# Reshaping a minibinder for an ascorbate-specific EIIA protein

The target is the EIIA component of the ascorbate-specific phosphotransferase system of Facklamia hominis. Its binding site spans helices and neighboring loops, with both nonpolar and charged side chains.

Target sequence: MSSFPIKIRFEDSSTNWQTAIRTASQSLLDENLITENYVDKMIQNVKDLGEYILLAPKIAMPHARPEDGSNTTAISFLKLKQAVPFDSGRLVSLFIVLATKNSEDHLELLAKVAQLIDSSEKIDQLIASKTPKDFLSLCQLFLQEEE

Starting binder, 85 residues: MRPVWEAVKVVKRGDGIKAERIPLEEGRALAEEAREAAERDPNYEVVWEGGEFALAFMQRRDGDDAPPFLILFFLPVWEDEEEEQ

Backbone model:
């Protein structure tokens, strides 16, 4: 079982990728787990460094440094019914925002993310899920491994 | 200011899935080797790539050996940890 909070939000669409990152971060912001600066820095990092957050097809993993404004270690998902394009034209349906308190937790979260997206079948199931409850159940299943 | 890029290798060990930092050059070499292996041997597959910033790699069953990694990430690091000198 994961020892960190998981937030899950579904939306039909987003105006652009910047808004999607903000929407994906809203639950963490609402609980004061991250600051507005953290969100601003995640967006600025993409502008400065390019689309390094685009991992698997349809998936982006925004993050910034703990010092940019994270008080916690948590994952927040945004799943969009209608994918949003990045400047390259690559489409994203699933945003995985990582917040971390320190570098050790960052490696732990990366290992967790890897377990969710290390096969096309897992990605397809996550993207095809219809409700936050179903999405969470898939996450719990994939993170349990093979018992 | 300017980030330093590093690689993170995610592997399956006997006691679970682990992530470890590796030198950037080692990560790039592993990614190239994985692409070449997948071209030569149908038992290996590049499952997906995130441009030059991530790669997922799989060994299809039939082998006793685990693949050398499940996923490589290439990520920016802007900060040194605050360490008392």
């Amino acid at each position: 079982m994961s020892s960190f909070p998981i937030k899950i939000r579904f939306e039909d669409s987003s105006t652009n990728w910047q808004t999607a990152i903000r929407t994906a971060s809203q639950s963490l912001l609402d609980e004061n787990l991250i600051t507005e600066n953290y969100v601003d820095k995640m967006i600025q990092n993409v502008k400065d460094l390019g689309e390094y957050i685009l991992l698997a097809p349809k998936i982006a993993m925004p993050h910034a440094r703990p010092e940019d404004g994270s008080n916690t270690t948590a994952i927040s998902f945004l799943k969009l019914k209608q994918a949003v394009p990045f400047d390259s034209g690559r489409l994203v349906s699933l945003f995985i925002v990582l917040a971390t308190k320190n570098s050790e937790d960052h490696l732990e979260l990366l290992a967790k993310v890897a377990q969710l997206i290390d096969s096309s079948e897992k990605i397809d199931q996550l993207i095809a899920s219809k409700t936050p409850k179903d999405f969470l159940s898939l996450c719990q299943l994939f993170l349990q491994e093979e018992e | 200011m300017r980030p330093v890029w590093e690689a993170v290798k995610v592997v399956k060990r006997g006691d679970g899935i682990k992530a470890e930092r590796i030198p950037l050059e080692e990560g790039r070499a592993l990614a190239e080797e994985a692409r070449e292996a997948a071209e030569r041997d149908p038992n290996y597959e590049v499952v997906w790539e995130g441009g030059e910033f991530a790669l997922a790699f799989m060994q299809r069953r039939d082998g006793d050996d685990a693949p050398p990694f499940l996923i490589l990430f290439f990520l920016p690091v802007w900060e040194d940890e605050e360490e008392e000198q």

The binder lays a sheet of strands across the target's loop residues Tyr52 to Pro57 and the helical stretch from Leu107 to Asp118. All structures and binding effects here are computed estimates, untested by experiment. Each design is built on the best design so far and compared with it.

## K12R

The binder's Lys12, on the first strand, just grazes the target's Glu146. What effect should we expect from arginine here?

Essentially none is predicted, and we keep the starting design. Arg12 forms a salt bridge with the target's Asp118 but also approaches its positively charged Lys122, so attraction and repulsion may cancel.

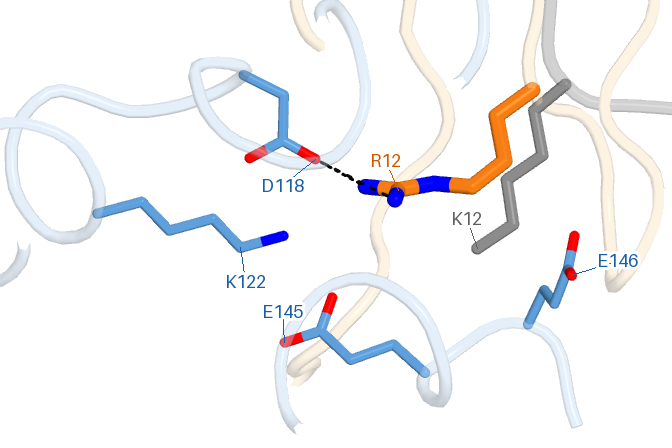
K12R beside the target's Asp118, Lys122 and Glu146, with the old side chain gray, the new one orange and target residues blue. The close-ups each come from a single predicted structure, whose polar contacts are dashed; the discussion ignores those that don't recur across predictions.

## I17L

On the binder's second strand, Ile17 rests against the target's Gln115. Does leucine enhance binding in the model?

No, predicted binding falls, so isoleucine stays. Leu17 reaches the target's Ala114 as well as Gln115, but the binder's third strand loses contact with target residues Leu55 and Ser119. Isoleucine's branching near the backbone suits strands, and leucine may seat the sheet less well.

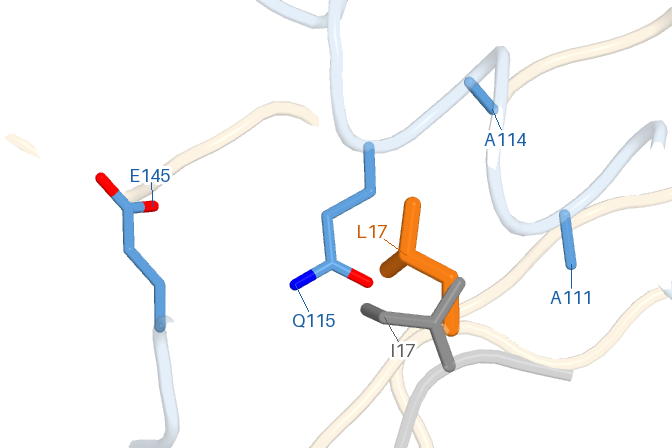
I17L with the target's Ala111, Ala114 and Gln115.

## K12E and E49A

The binder's Lys12 brushes the target's Glu146, and its third-strand Glu49 brushes the target's Leu55. What do K12E and E49A together do to predicted affinity?

They lower it, and both are dropped. Glu12 finds no steady partner, Ala49 remains marginal, and the binder's Gly50 loses its backbone hydrogen bond to Leu55. Glutamate may be unwelcome near the target's acidic residues, but we cannot separate the two substitutions.

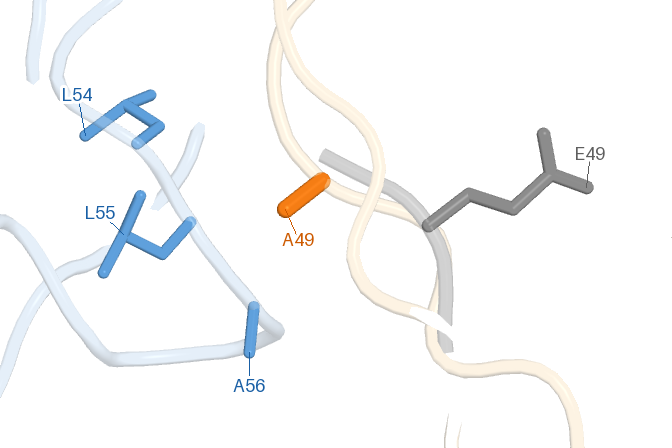
E49A near the target's Leu54, Leu55 and Ala56.

## V47R

Val47, on the binder's third strand, lies against the target's Ser119. Is arginine here bad news?

No, the prediction is neutral, and we retain valine. Arg47 still touches Ser119 and engages the target's Asp118 through a salt bridge and a hydrogen bond to its backbone. Losses elsewhere may offset this, including hydrogen bonds from the binder's Arg21 and Gly50 to the target's Ser103 and Leu55, respectively.

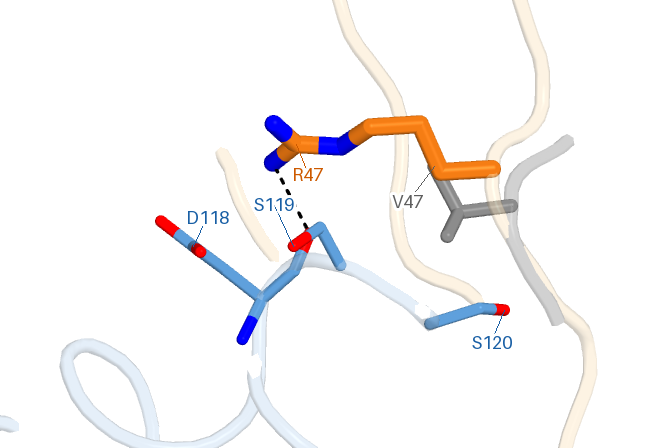
V47R with the target's Asp118, Ser119 and Ser120.

## W48I and F73L

The binder's Trp48 covers target residues Leu55, Ala56, Pro57 and Ile117, and hydrogen-bonds to the Ile117 backbone. Its fifth-strand Phe73 meets the target's Leu55, Met61 and Leu110. Do W48I and F73L damage binding?

They do: predicted binding suffers badly, and neither is kept. Ile48 touches Ala56, Asp118 and Ser119 on the target and cannot supply tryptophan's hydrogen bond, while Leu73 retains only Leu110. The smaller side chains probably underfill this nonpolar surface, though their shares of the loss are unknown.

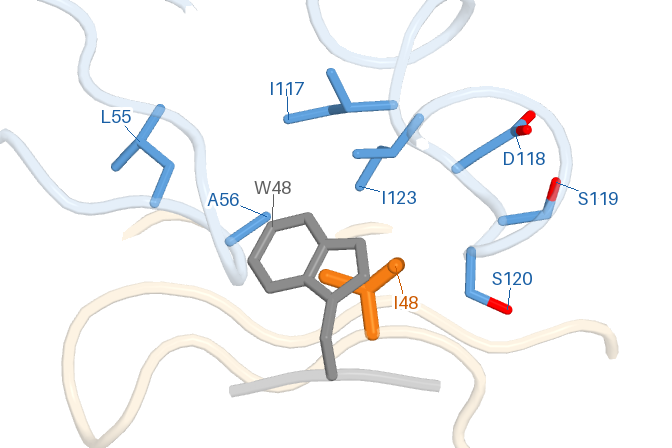
W48I among the target's Leu55, Ala56, Ile117, Asp118 and Ser119.

## F53M

At the start of the binder's fourth strand, Phe53 leans on the target's Tyr52. What is the expected effect of methionine?

It is expected to diminish binding, so we set it aside. Met53 actually reaches further, touching the target's Tyr52, Ile53, Leu55 and Met61. However, the binder's Trp5 leaves the target's Leu49, and Gly50 loses its backbone hydrogen bond. Fitting methionine in may disturb the surrounding interface.

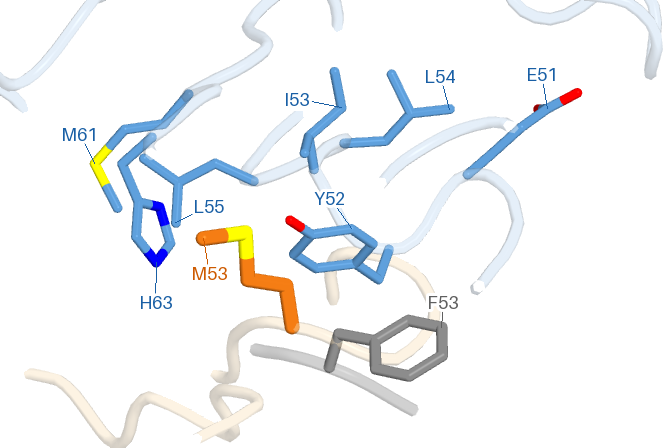
F53M with the target's Tyr52, Ile53, Leu55 and Met61.

## E81A

Glu81, in the binder's tail, has no lasting contact with the target. Does alanine enhance predicted binding?

No, it is essentially unaltered, and the starting design stands. Ala81 finds no partner either, which probably explains the indifference. A hydrogen bond appears between the binder's Ile17 backbone and the target's Glu146, without evident benefit.

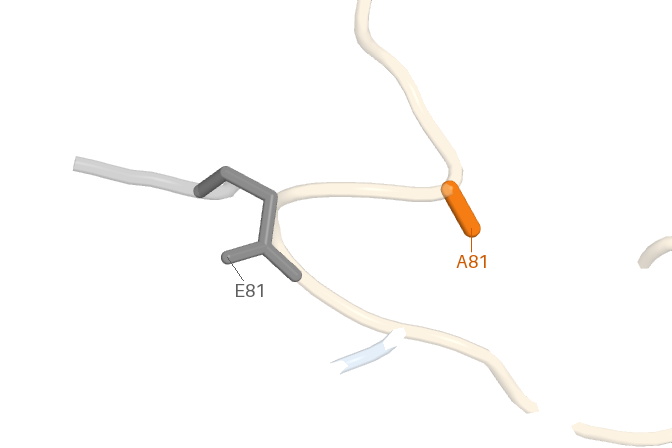
E81A, with the old binder laid onto the new pose and no target residue near enough to draw.

## E79A and E81Q

Neither Glu79 nor Glu81 in the binder's tail holds on to the target. What do E79A and E81Q do to affinity?

Nothing meaningful: modeled affinity holds steady, and we leave both behind. The new side chains also lack steady contacts, suggesting that these charges contribute little to recognition.

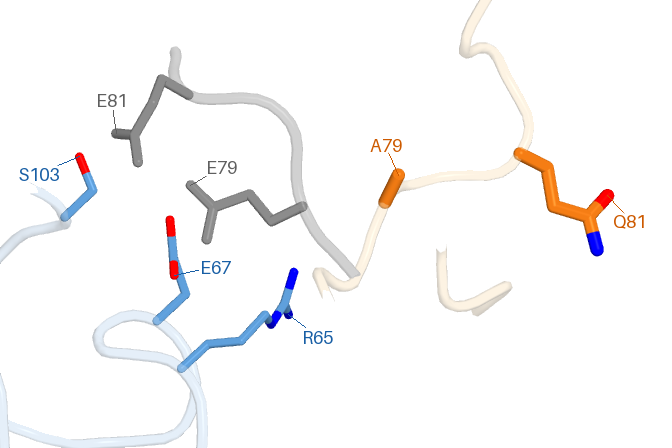
E79A and E81Q with the target's Arg65, Glu67 and Ser103.

## E49F

The binder's Glu49 only skims the target's Leu55. Is phenylalanine here bad news?

Yes, binding is predicted to suffer, so glutamate remains. Phe49 merely grazes the target's Arg90, while the binder loses the hydrogen bonds from Trp48 to the target's Ile117 and from Arg21 to its Ser103. The ring seems to find no surface to cover and may unsettle its neighbors.

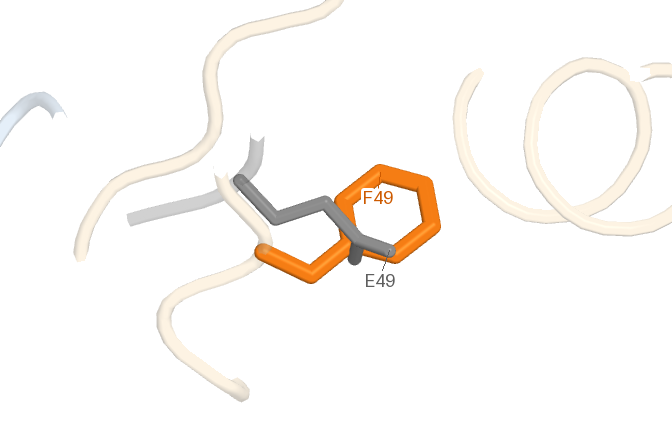
E49F, with no target residue close enough to be shown.

## F73H

The binder's Phe73 sits against the target's Leu55, Met61 and Leu110. Does histidine damage binding?

It does in the model, and we keep phenylalanine. His73 retains Leu55 and hydrogen-bonds to the backbone of the target's Tyr52, but gives up Met61 and Leu110. A smaller, polar ring probably suits this greasy patch poorly. The earlier design containing Leu73 also lost coverage here.

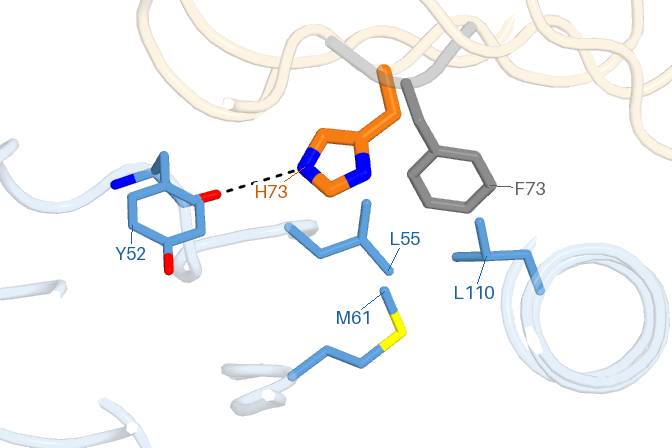
F73H with the target's Tyr52, Leu55, Met61 and Leu110.

## G50M and F53N

The binder's Gly50 makes a backbone hydrogen bond with the target's Leu55, and its Phe53 rests on the target's Tyr52. What should we expect from G50M with F53N?

The pair is expected to enhance binding, and this becomes the best design so far. Met50 gives up that hydrogen bond but spreads across the target's Leu54 to Pro57. Asn53 still touches Tyr52 and hydrogen-bonds to the backbone of the target's Glu51 and Leu54. This loop offers both nonpolar surface and backbone polar groups, and the pair plausibly serves both, although neither substitution is tested alone.

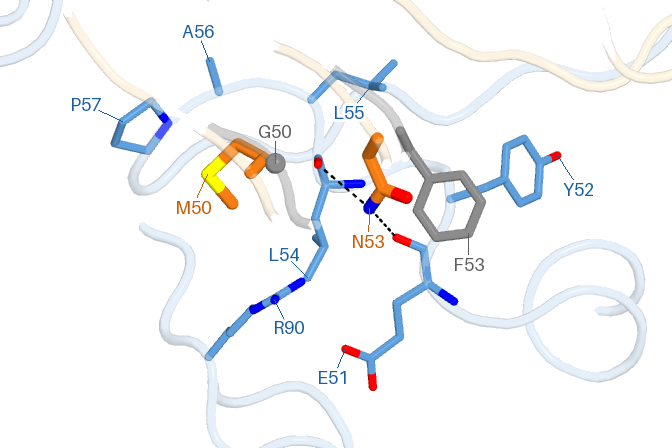
G50M and F53N along the target's Glu51, Tyr52 and Leu54 to Pro57.

## E20Y and F74D

The binder's second-strand Glu20 has only a glancing contact with the target's Leu107, as does its fifth-strand Phe74 with the target's Leu55. Does the variant with E20Y and F74D enhance binding?

No, predicted binding drops sharply, and we discard both. Tyr20 has no steady contact, and Asp74 hardly reaches the target's Tyr52. The binder shifts, losing contacts with target residues Ala111, Ala114 and Ile117. The old side chains' contacts do not explain so large a loss. Phe74 may support the binder's own core, where aspartate would be disruptive, but the pair leaves this unproven.

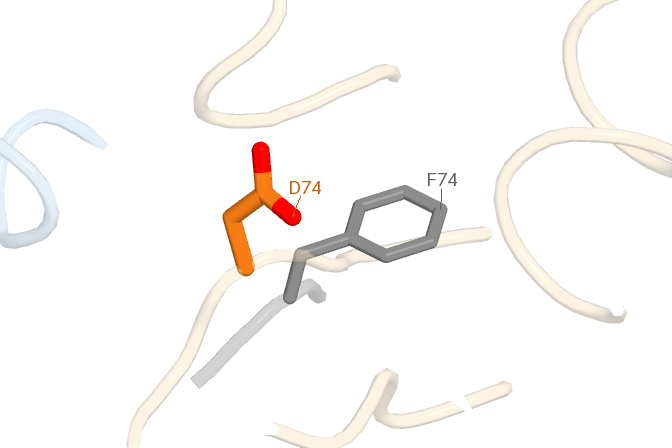
F74D, with no target residue within drawing range.

## V10T and L75W

On the binder's first strand, Val10 touches the target's Ala114, and on its fifth, Leu75 touches the target's Leu55. What do V10T and L75W do to affinity?

They lower the predicted affinity and are not carried forward. Thr10 keeps Ala114, while Trp75 adds the target's His63, His106 and Leu110. Elsewhere, the binder's Val47 and Ile71 lose the target's Ser119 and Ile117, respectively. Either tryptophan's bulk or threonine's hydroxyl beside a nonpolar surface could be responsible.

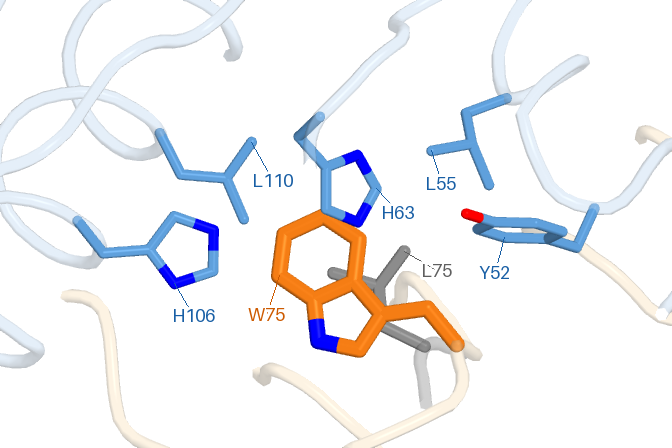
L75W among the target's Leu55, His63, His106 and Leu110.

## M58K

Met58, on the binder's fourth strand, makes no steady contact with the target. Is lysine here bad news?

No, it is good news: predicted binding rises, giving a new best design so far, with G50M and F53N retained. Lys58 lies against the target's Asp118, forms a salt bridge with it and hydrogen-bonds to its backbone. The binder's Phe69 also settles onto the target's Ala114 and Gln115. Arginines at binder positions 12 and 47 reached Asp118 without a predicted gain, so where the charge comes from seems to matter.

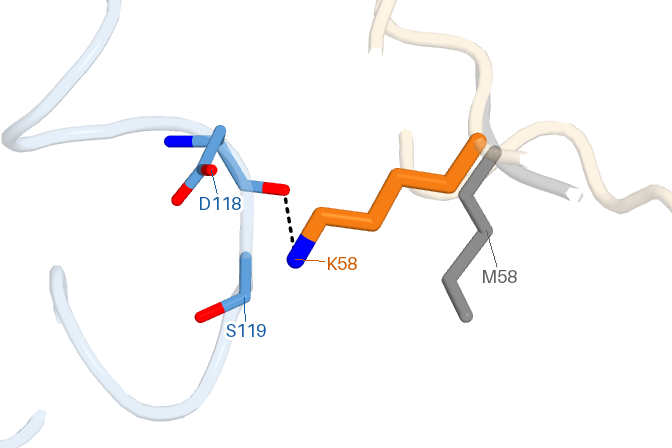
M58K beside the target's Asp118 and Ser119.

## F69W

Phe69, on the binder's fifth strand, now covers the target's Ala114, Gln115 and Asp118. Does tryptophan damage binding?

It does not; predicted binding is stable, and we stay with phenylalanine. Trp69 keeps the same partners and adds a hydrogen bond to Asp118. That bond may be worth little where water competes and the binder's Lys58 already engages the aspartate.

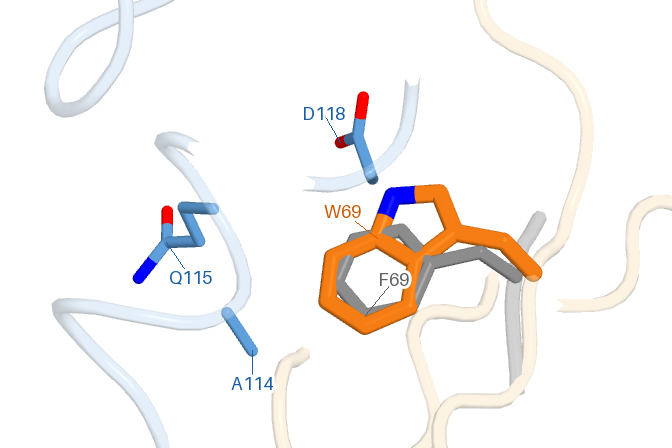
F69W against the target's Ala114, Gln115 and Asp118.

## P3A and P76D

Near the binder's N-terminus, Pro3 touches the target's Leu49. Its fifth-strand Pro76 touches both Leu49 and Tyr52 of the target. What is the expected effect of P3A with P76D?

They are expected to diminish binding greatly, so both prolines stay. Ala3 still meets Leu49, but Asp76 loses it and only brushes the target's Tyr52, His63 and Arg65. The binder's Lys58 also loses its packing and backbone hydrogen bond with Asp118. Replacing a rigid, nonpolar ring with a charge at position 76 is a plausible cause, though P3A may contribute.

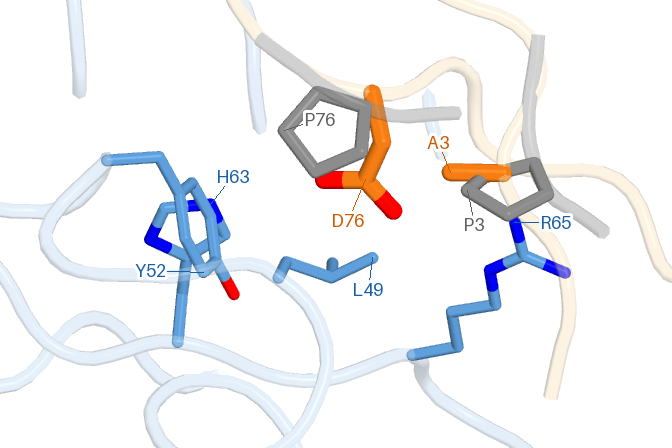
P76D and P3A with the target's Leu49, Tyr52, His63 and Arg65.

## What this target wants from a binder

The best design overall carries G50M, F53N and M58K. It is predicted to bind better than the start, with a confidently modeled interface.

Final binder: MRPVWEAVKVVKRGDGIKAERIPLEEGRALAEEAREAAERDPNYEVVWEMGENALAFKQRRDGDDAPPFLILFFLPVWEDEEEEQ

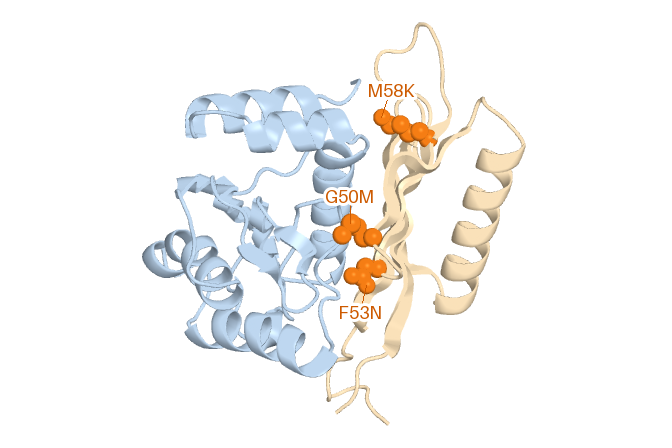
The whole final complex, with the target pale blue, the binder pale orange and the side chains that differ from the start as orange spheres.

The predictions favor a nonpolar center built around the target's Leu55. The binder's Trp48 spans Leu55 to Pro57 and hydrogen-bonds to the target's Ile117 backbone, while its Phe73 joins Leu55 to the target's Leu110 and Ile117. Large aromatic side chains appear to suit both positions. Along the target's Glu51 to Pro57 loop, the favored combination is a flexible, nonpolar Met50 with a small, hydrogen-bonding Asn53.

Around this center, the models favor lysine at binder position 58 for the target's Asp118, isoleucine over leucine at 17, and Pro3 and Pro76 against the target's Leu49. Binder position 69 accepts phenylalanine or tryptophan, and tail positions 79 and 81 tolerate the neutral replacements tried.

The predictions argue against shrinking the binder's central aromatics, placing histidine at 73, or introducing phenylalanine at 49 or methionine at 53. They also caution against aspartate at 74 or 76 and tryptophan at 75, although each appears only in a pair. An added contact or salt bridge is not enough on its own, and is best judged by what happens across the whole modeled interface.